Mutating a minibinder against a Penicillium CinA domain

The target is a CinA C-terminal domain-containing protein from Penicillium.

Target sequence: MTPVINYTPRSTESAYQIACEVIHLLKESGETLAVSESLTGGGLMSTITSVEGCSSVFRGGVVSYATPIKQHLLQVDGDLIAEHGVIHADVAAQMAIGARAITTQHDMTLTSWGIGTTGVAGPDPQDGKPVGMVFIGIASSRGGKRFGPFHFPGSRERVREATIVEALYLLRQEVVKAR

Starting binder: MRRRRAKARLLEKYKFGNKFMVILELEGRKLPKRVKSIDDSILLNAVVKENVDGKIYIIEFDGDKIRAEVEEE

Co-folded model of the target and the binder:
Amino acid sequence: MTPVINYTPRSTESAYQIACEVIHLLKESGETLAVSESLTGGGLMSTITSVEGCSSVFRGGVVSYATPIKQHLLQVDGDLIAEHGVIHADVAAQMAIGARAITTQHDMTLTSWGIGTTGVAGPDPQDGKPVGMVFIGIASSRGGKRFGPFHFPGSRERVREATIVEALYLLRQEVVKAR
Amino acid sequence: MRRRRAKARLLEKYKFGNKFMVILELEGRKLPKRVKSIDDSILLNAVVKENVDGKIYIIEFDGDKIRAEVEEE
């Protein structure tokens, strides 16, 4: 039995509060954002789009829920998935990079930032990985960063919510560093 | 399947073990709906621009597939 690792939230801020600040920062720098979600099922993008004025920053994204969508739409490495499954740090990073590419259409500049979320929301384990195991990818021109494994406790809903908060928190940190 | 060529520019390259994920900017009026690398060491993403500046790479299409050629530093 793998014990649940104690998780202490990095911030008392809500996902919405962090999203507001991220959108503000990206507006100031003239930067853009794309998202690829798996376990979070669109909740991260929903939070981002709840912020008034997000359309100048947020370009869109994809819920790459099925493995073939990750592989063929986002170009996540099929050999990696076959060997390690989709619950993996490199999968999250590649999803983030892929989101930047797919949201860059025609005359648009390359999307500045990408996020990828993959993990086990539950209630059942997946690919031999325990419920609550999550990886987050943050990509920009400076690189594709891998975060995790995170071990979020609680129900499916709590794992998804914690992932959304953590993804936004990490994005804000990376945006601040890049300024 | 016939190979086709397009002008391309390397925008970004990311290392993942012995593979690279690359973002290429393609110049062209019509490109395949789906772009895939036929080089097992390259994970290819492509974007399209109407006006392309910078370095250009030759990309060969094999039906809806694309073989990426990446210039090394």

All structures and binding outcomes here are computed predictions, with no experiment behind them.

The first mutant carries K19->W on the binder, and its predicted affinity falls below that of the starting design, which remains the current lead. The lysine, on strand 3, forms salt bridges with target D77 and D79. Tryptophan cannot supply that positive charge, which may be why no reliable complex emerges.

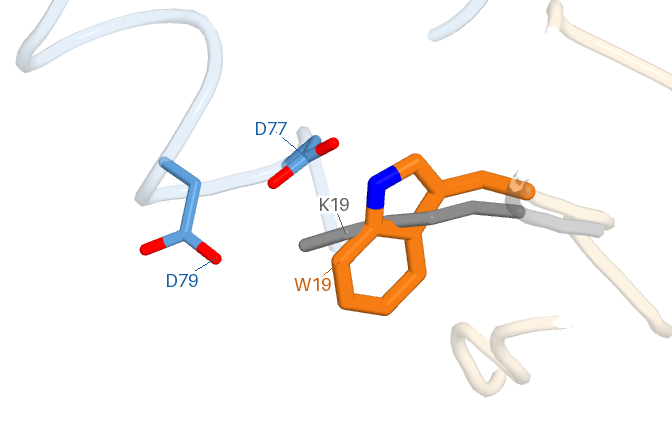
Binder K19->W near target D77 and D79, with the old side chain gray, the new one orange and target residues blue. Dashes in these pictures mark polar contacts in a single prediction; the description keeps to bonds found in a majority of the models.

Relative to the current lead, E50->Y is predicted to bind better, and it is kept. The strand 5 glutamate has no lasting contact, and tyrosine only grazes target Q75. The binder shifts, however: its K30 reaches target T104 and the M108 backbone, and its P32 meets Q75, while its N45 leaves Q75 and A101. The gain may come from this repositioning.

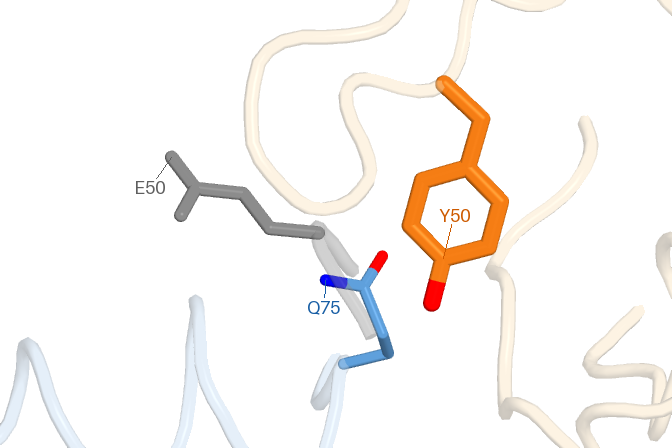
E50->Y near target Q75, with the old binder overlaid on the new pose.

The mutant combining R9->K, G17->E and P32->A is classed as affinity-enhancing in the prediction and becomes the current lead. Binder position 9 stays off the target, E17 sits near the like-charged target D90, and A32 keeps only Q75 among proline's partners. Binder R34 gains a hydrogen bond to the Q75 backbone. These mixed changes leave the gain unexplained, and no single mutation can be credited.

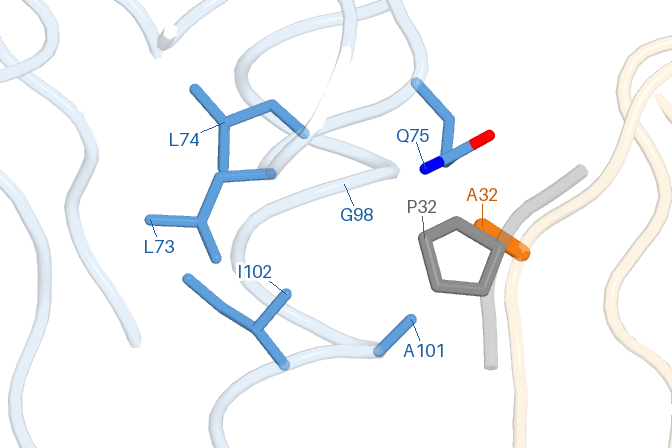
P32->A beside target L74, Q75, G98, A101 and I102.

Taken together, Y14->H, F16->Y and A32->L appear binding-neutral in the model and are not kept. On the binder's strand 2, H14 still touches target I97 but loses tyrosine's hydrogen bonds to R100 and the S140 backbone, while Y16 moves toward target D77 and L80. Binder L32 adds packing against target L74, G98 and A101, so gains and losses may cancel.

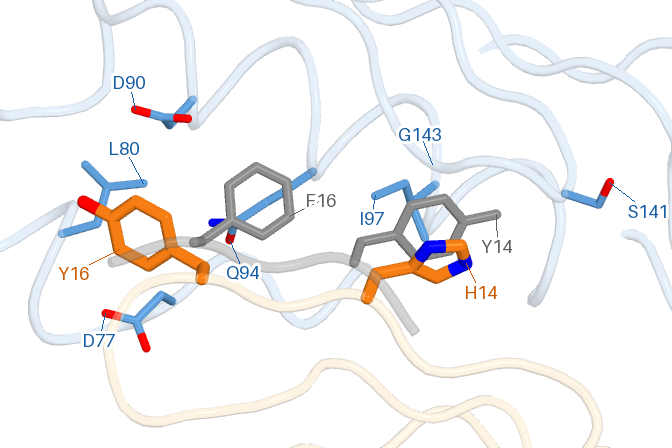
Y14->H and F16->Y among target D77, L80, D90, Q94 and I97.

For binding to the target, I23->W is predicted to be strongly detrimental and is dropped. The isoleucine, on strand 3, rests against target I97 and L110. Tryptophan is also hydrophobic, yet the mutant has no dependable pose, suggesting that its large ring does not fit.

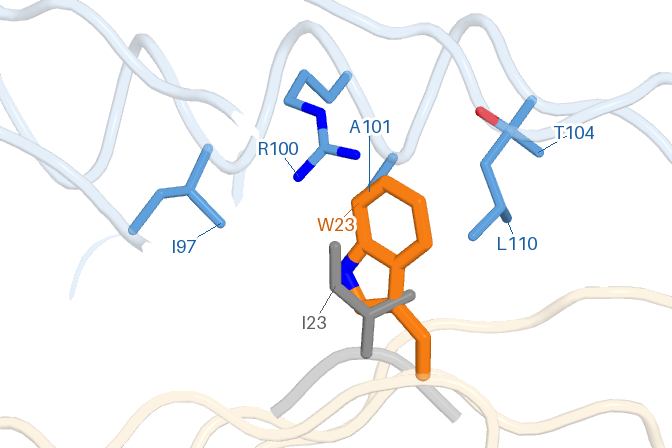
I23->W near target I97, R100, A101 and L110.

With R34->N, the binder outperforms the current lead in predicted binding and replaces it. On strand 4, asparagine keeps arginine's hydrogen bond to the target's Q75 backbone and its packing against D77. The contacts do not explain the gain, though a shorter side chain may give up less freedom in making them.

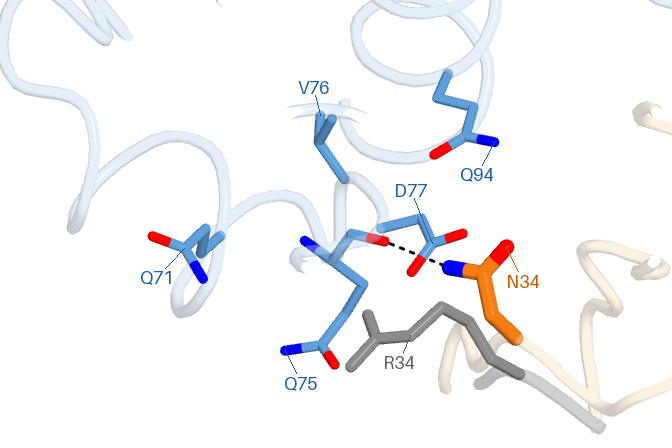
R34->N beside target Q75, V76 and D77.

The K19->E mutant has much lower predicted affinity than the current lead and is discarded. Glutamate hydrogen bonds to target Q94 but puts negative charge beside D77. Binder K36 takes up salt bridges to D77 and D79, apparently without compensating. As with tryptophan, losing the positive charge at position 19 seems costly.

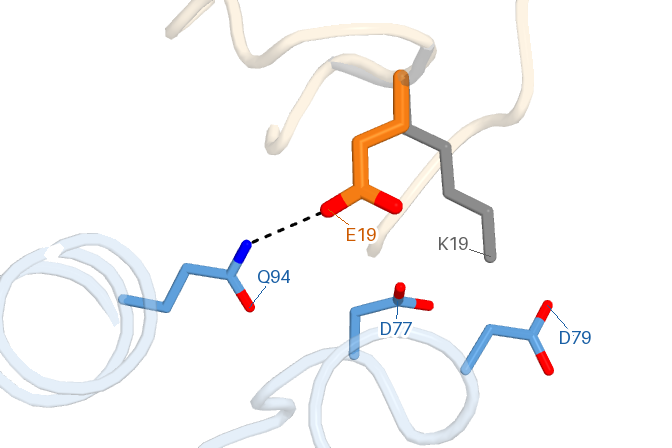
K19->E near target D77, D79 and Q94.

Relative to the current lead, F16->K is expected to bind far worse, so phenylalanine stays. Its ring covers target A93 and I97 and lies against D90, Q94 and R146. With lysine, the model cannot place the binder reliably, probably because a flexible, charged chain is a poor substitute for a broad nonpolar face.

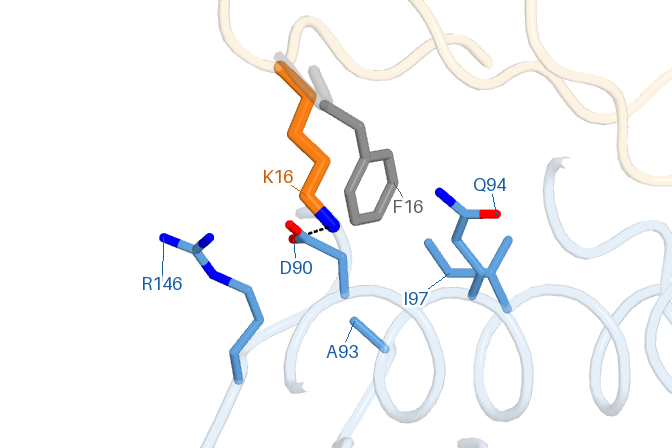
F16->K among target D90, A93, Q94, I97 and R146.

The Y50->A mutant is classed as affinity-enhancing in the prediction and is carried forward. Neither side chain holds a steady contact with the target at this stage, so the interface offers no explanation. The earlier gain at binder position 50 evidently need not have depended on the aromatic ring.

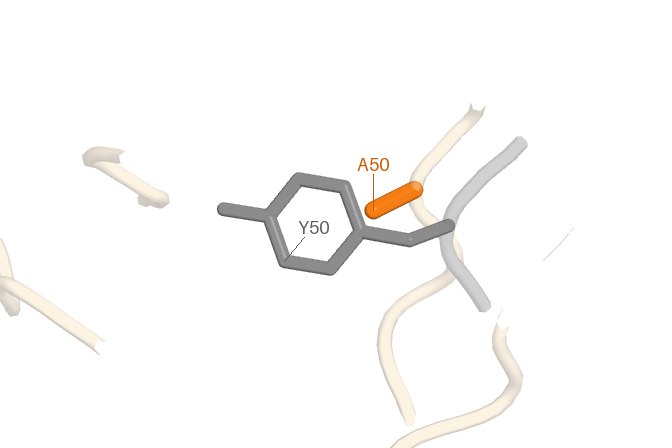
Y50->A, with no target residue close enough to be drawn.

Taken together, E12->D, F16->S and K30->I appear to disfavor binding in the model and are dropped. Binder D12 keeps the salt bridge to target R100 but loses L110 and S141. Binder S16 contacts only target D90, and binder I30 trades the M108 backbone hydrogen bond for packing on A101. Binder Y14 also loses its hydrogen bonds to R100 and S140. Any of these losses could contribute.

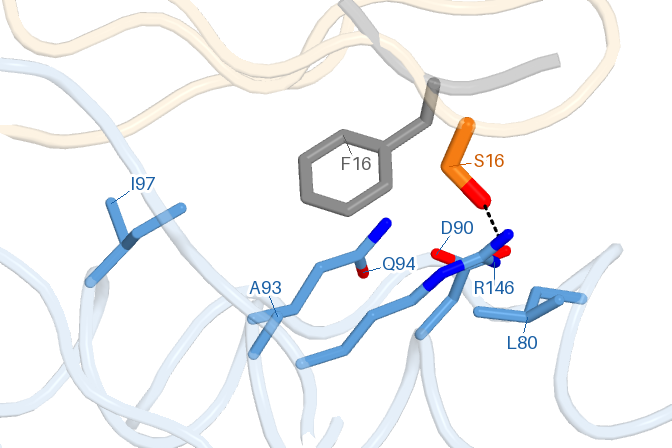
F16->S near target D90, A93, Q94 and I97.

For binding, the combination of E12->L, I23->E and G28->H is predicted to be strongly detrimental, and the current lead stands. No credible pose is found. Leucine removes the charge that pairs with target R100, and glutamate brings charge to where target I97 and L110 lie. The binder's loop residue G28 only brushes target H106, but the effects cannot be separated.

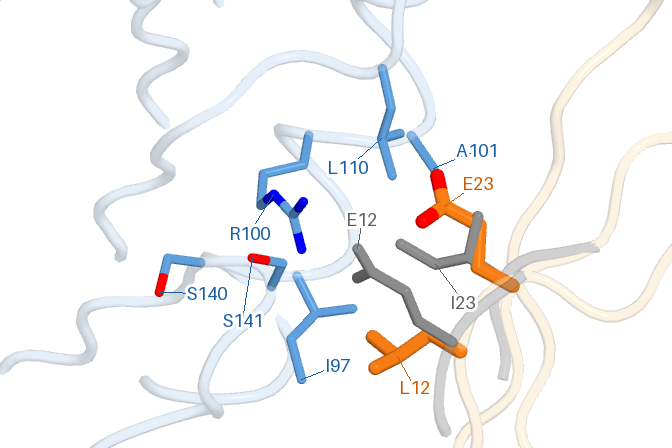
I23->E and E12->L overlaid on the earlier pose, near target I97, R100, L110 and S141.

With M21->R, the binder falls far short of the current lead in predicted binding and is rejected. Methionine, on strand 3, nestles against target Q75, Q94 and I97. The arginine mutant yields no trustworthy complex, plausibly because this spot has no room for a bulky charged group.

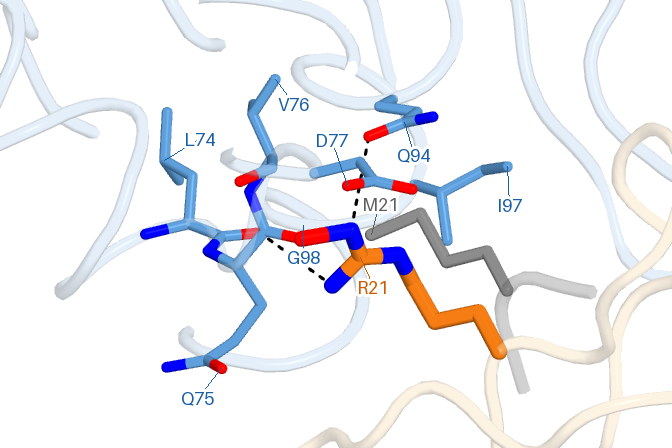
M21->R among target Q75, Q94 and I97.

The mutant with F16->Y alone has lower predicted affinity than the current lead and is not kept. Tyrosine hydrogen bonds to target D77 and touches L80, leaving A93, I97 and R146. Binder Y14 exchanges its hydrogen bonds to target R100 and S140 for one to D90. The hydroxyl seems to draw the ring away, as in the earlier Y16 mutant, where accompanying mutations may have masked the cost.

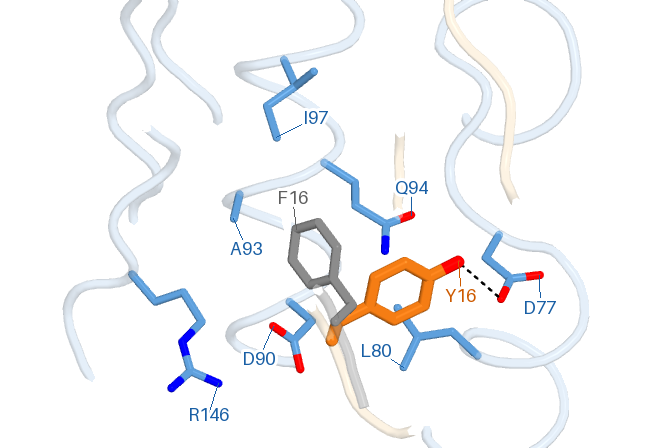
F16->Y near target D77, L80, D90, Q94 and I97.

Relative to the current lead, K19->Y with K30->L and N34->T is expected to bind far worse, and none is kept. Binder Y19 hydrogen bonds to target Q94 but forfeits the salt bridges to D77 and D79. Binder L30 and T34 lose the hydrogen bonds to the target's M108 and Q75 backbones, although T34 finds D77. The result fits the other position 19 mutants without isolating that mutation.

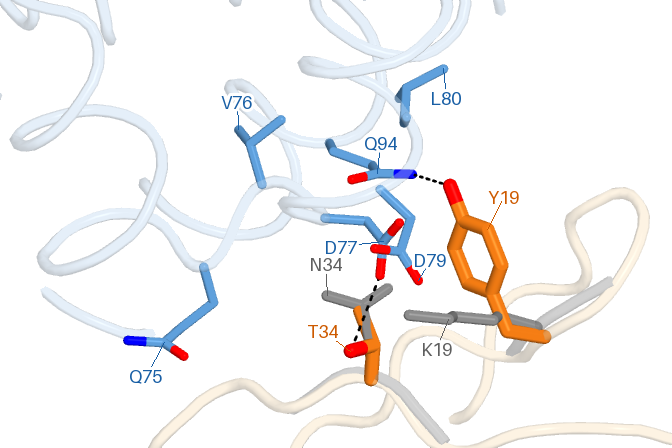
K19->Y and N34->T near target Q75, D77, D79 and Q94.

The N34->Y mutant is classed as strongly affinity-reducing in the prediction and is set aside. Tyrosine keeps the hydrogen bond to the target's Q75 backbone, adds others to the D77 backbone and Q94, and packs more widely. These contacts do not explain the loss. Since asparagine also beats arginine here, the site may prefer a compact side chain.

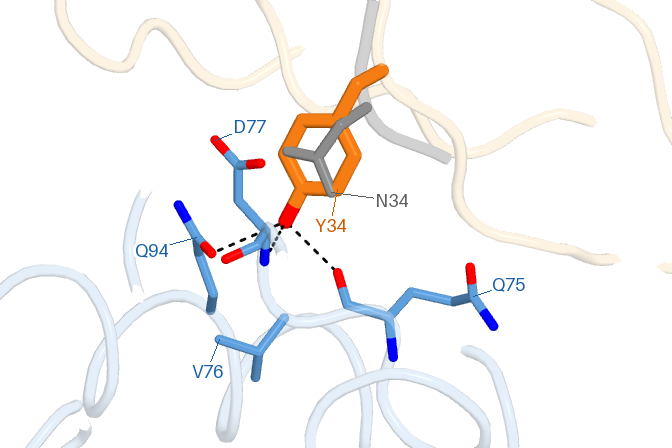
N34->Y beside target Q75, V76, D77 and Q94.

Taken on its own, E12->G appears to disfavor binding strongly in the model, so glutamate stays. Glycine loses the salt bridge to target R100 and the packing against L110 and S141, and binder R29 leaves target H106. The lost charge pair is a likely cause, though glycine may also loosen strand 2.

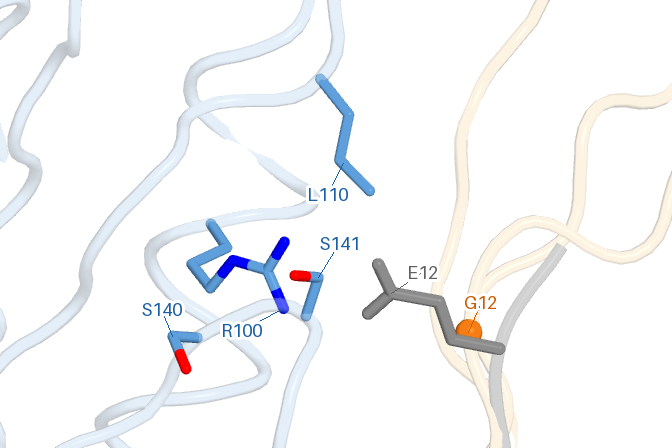
E12->G near target R100, L110 and S141.

For binding to the target, R29->Q is predicted to be neutral and is not adopted. Arginine, on strand 4, leans against target H106, whereas glutamine hydrogen bonds to that residue's backbone. The exchange looks even, suggesting that positive charge is unnecessary here.

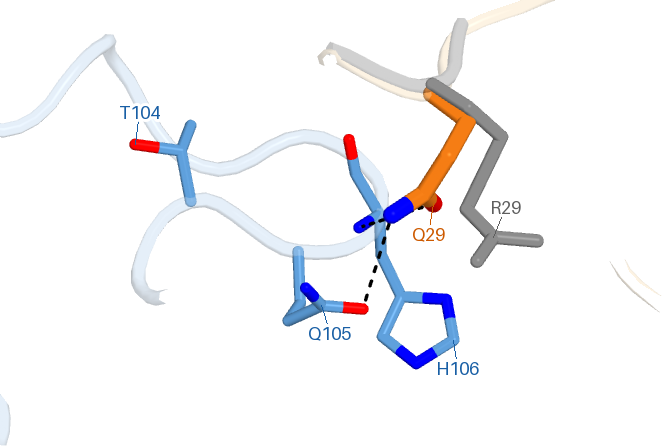
R29->Q near target T104, Q105 and H106.

With L31->V, the binder performs like the current lead in predicted binding, and leucine is retained. Both side chains make only glancing contact with target A101 from strand 4, so shortening this one probably changes little.

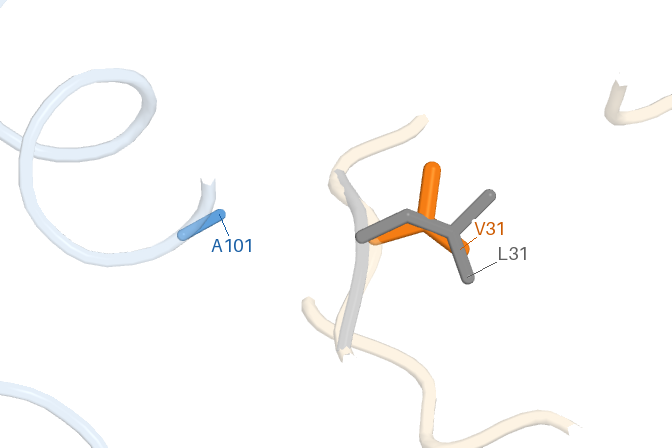
L31->V near target A101.

The best design overall is the Y50->A mutant, which differs from the start by R9->K, G17->E, P32->A, R34->N and E50->A. It is predicted to bind far better than the start, with a confidently modelled interface.

Final binder: MRRRRAKAKLLEKYKFENKFMVILELEGRKLAKNVKSIDDSILLNAVVKANVDGKIYIIEFDGDKIRAEVEEE

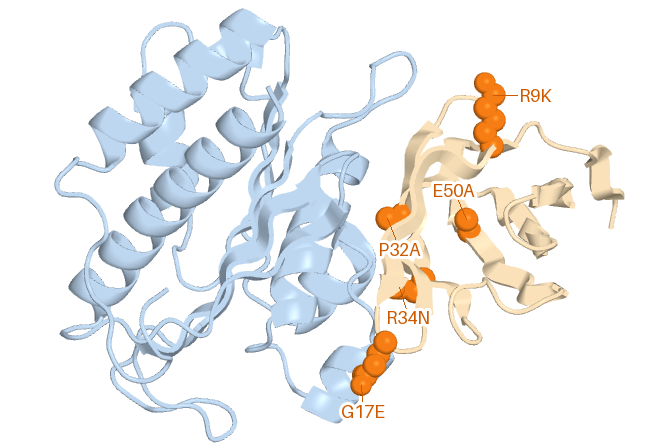
The final complex, with the target pale blue, the binder pale orange and side chains that differ from the start as orange spheres.

The predictions favor a binder that covers target I97 with well-fitted nonpolar side chains: phenylalanine at 16, methionine at 21 and isoleucine at 23. Binder Y14 joins them and hydrogen bonds to target R100 and the S140 backbone. Around this patch, they favor complementary charges, with binder E12 against target R100 and binder K19 against target D77 and D79. A compact polar residue at binder position 34 suits the target's Q75 backbone, while binder K30 reaches target T104 and the M108 backbone.

Binder positions 29 and 31 tolerate the modest changes tried, and alanine does best among the residues tried at 50. The predictions argue against charge at 16 or 21, a hydroxyl on the ring at 16, large aromatics at 23 or 34, and giving up the charges at 12 or 19. Additional contacts alone do not guarantee better predicted binding.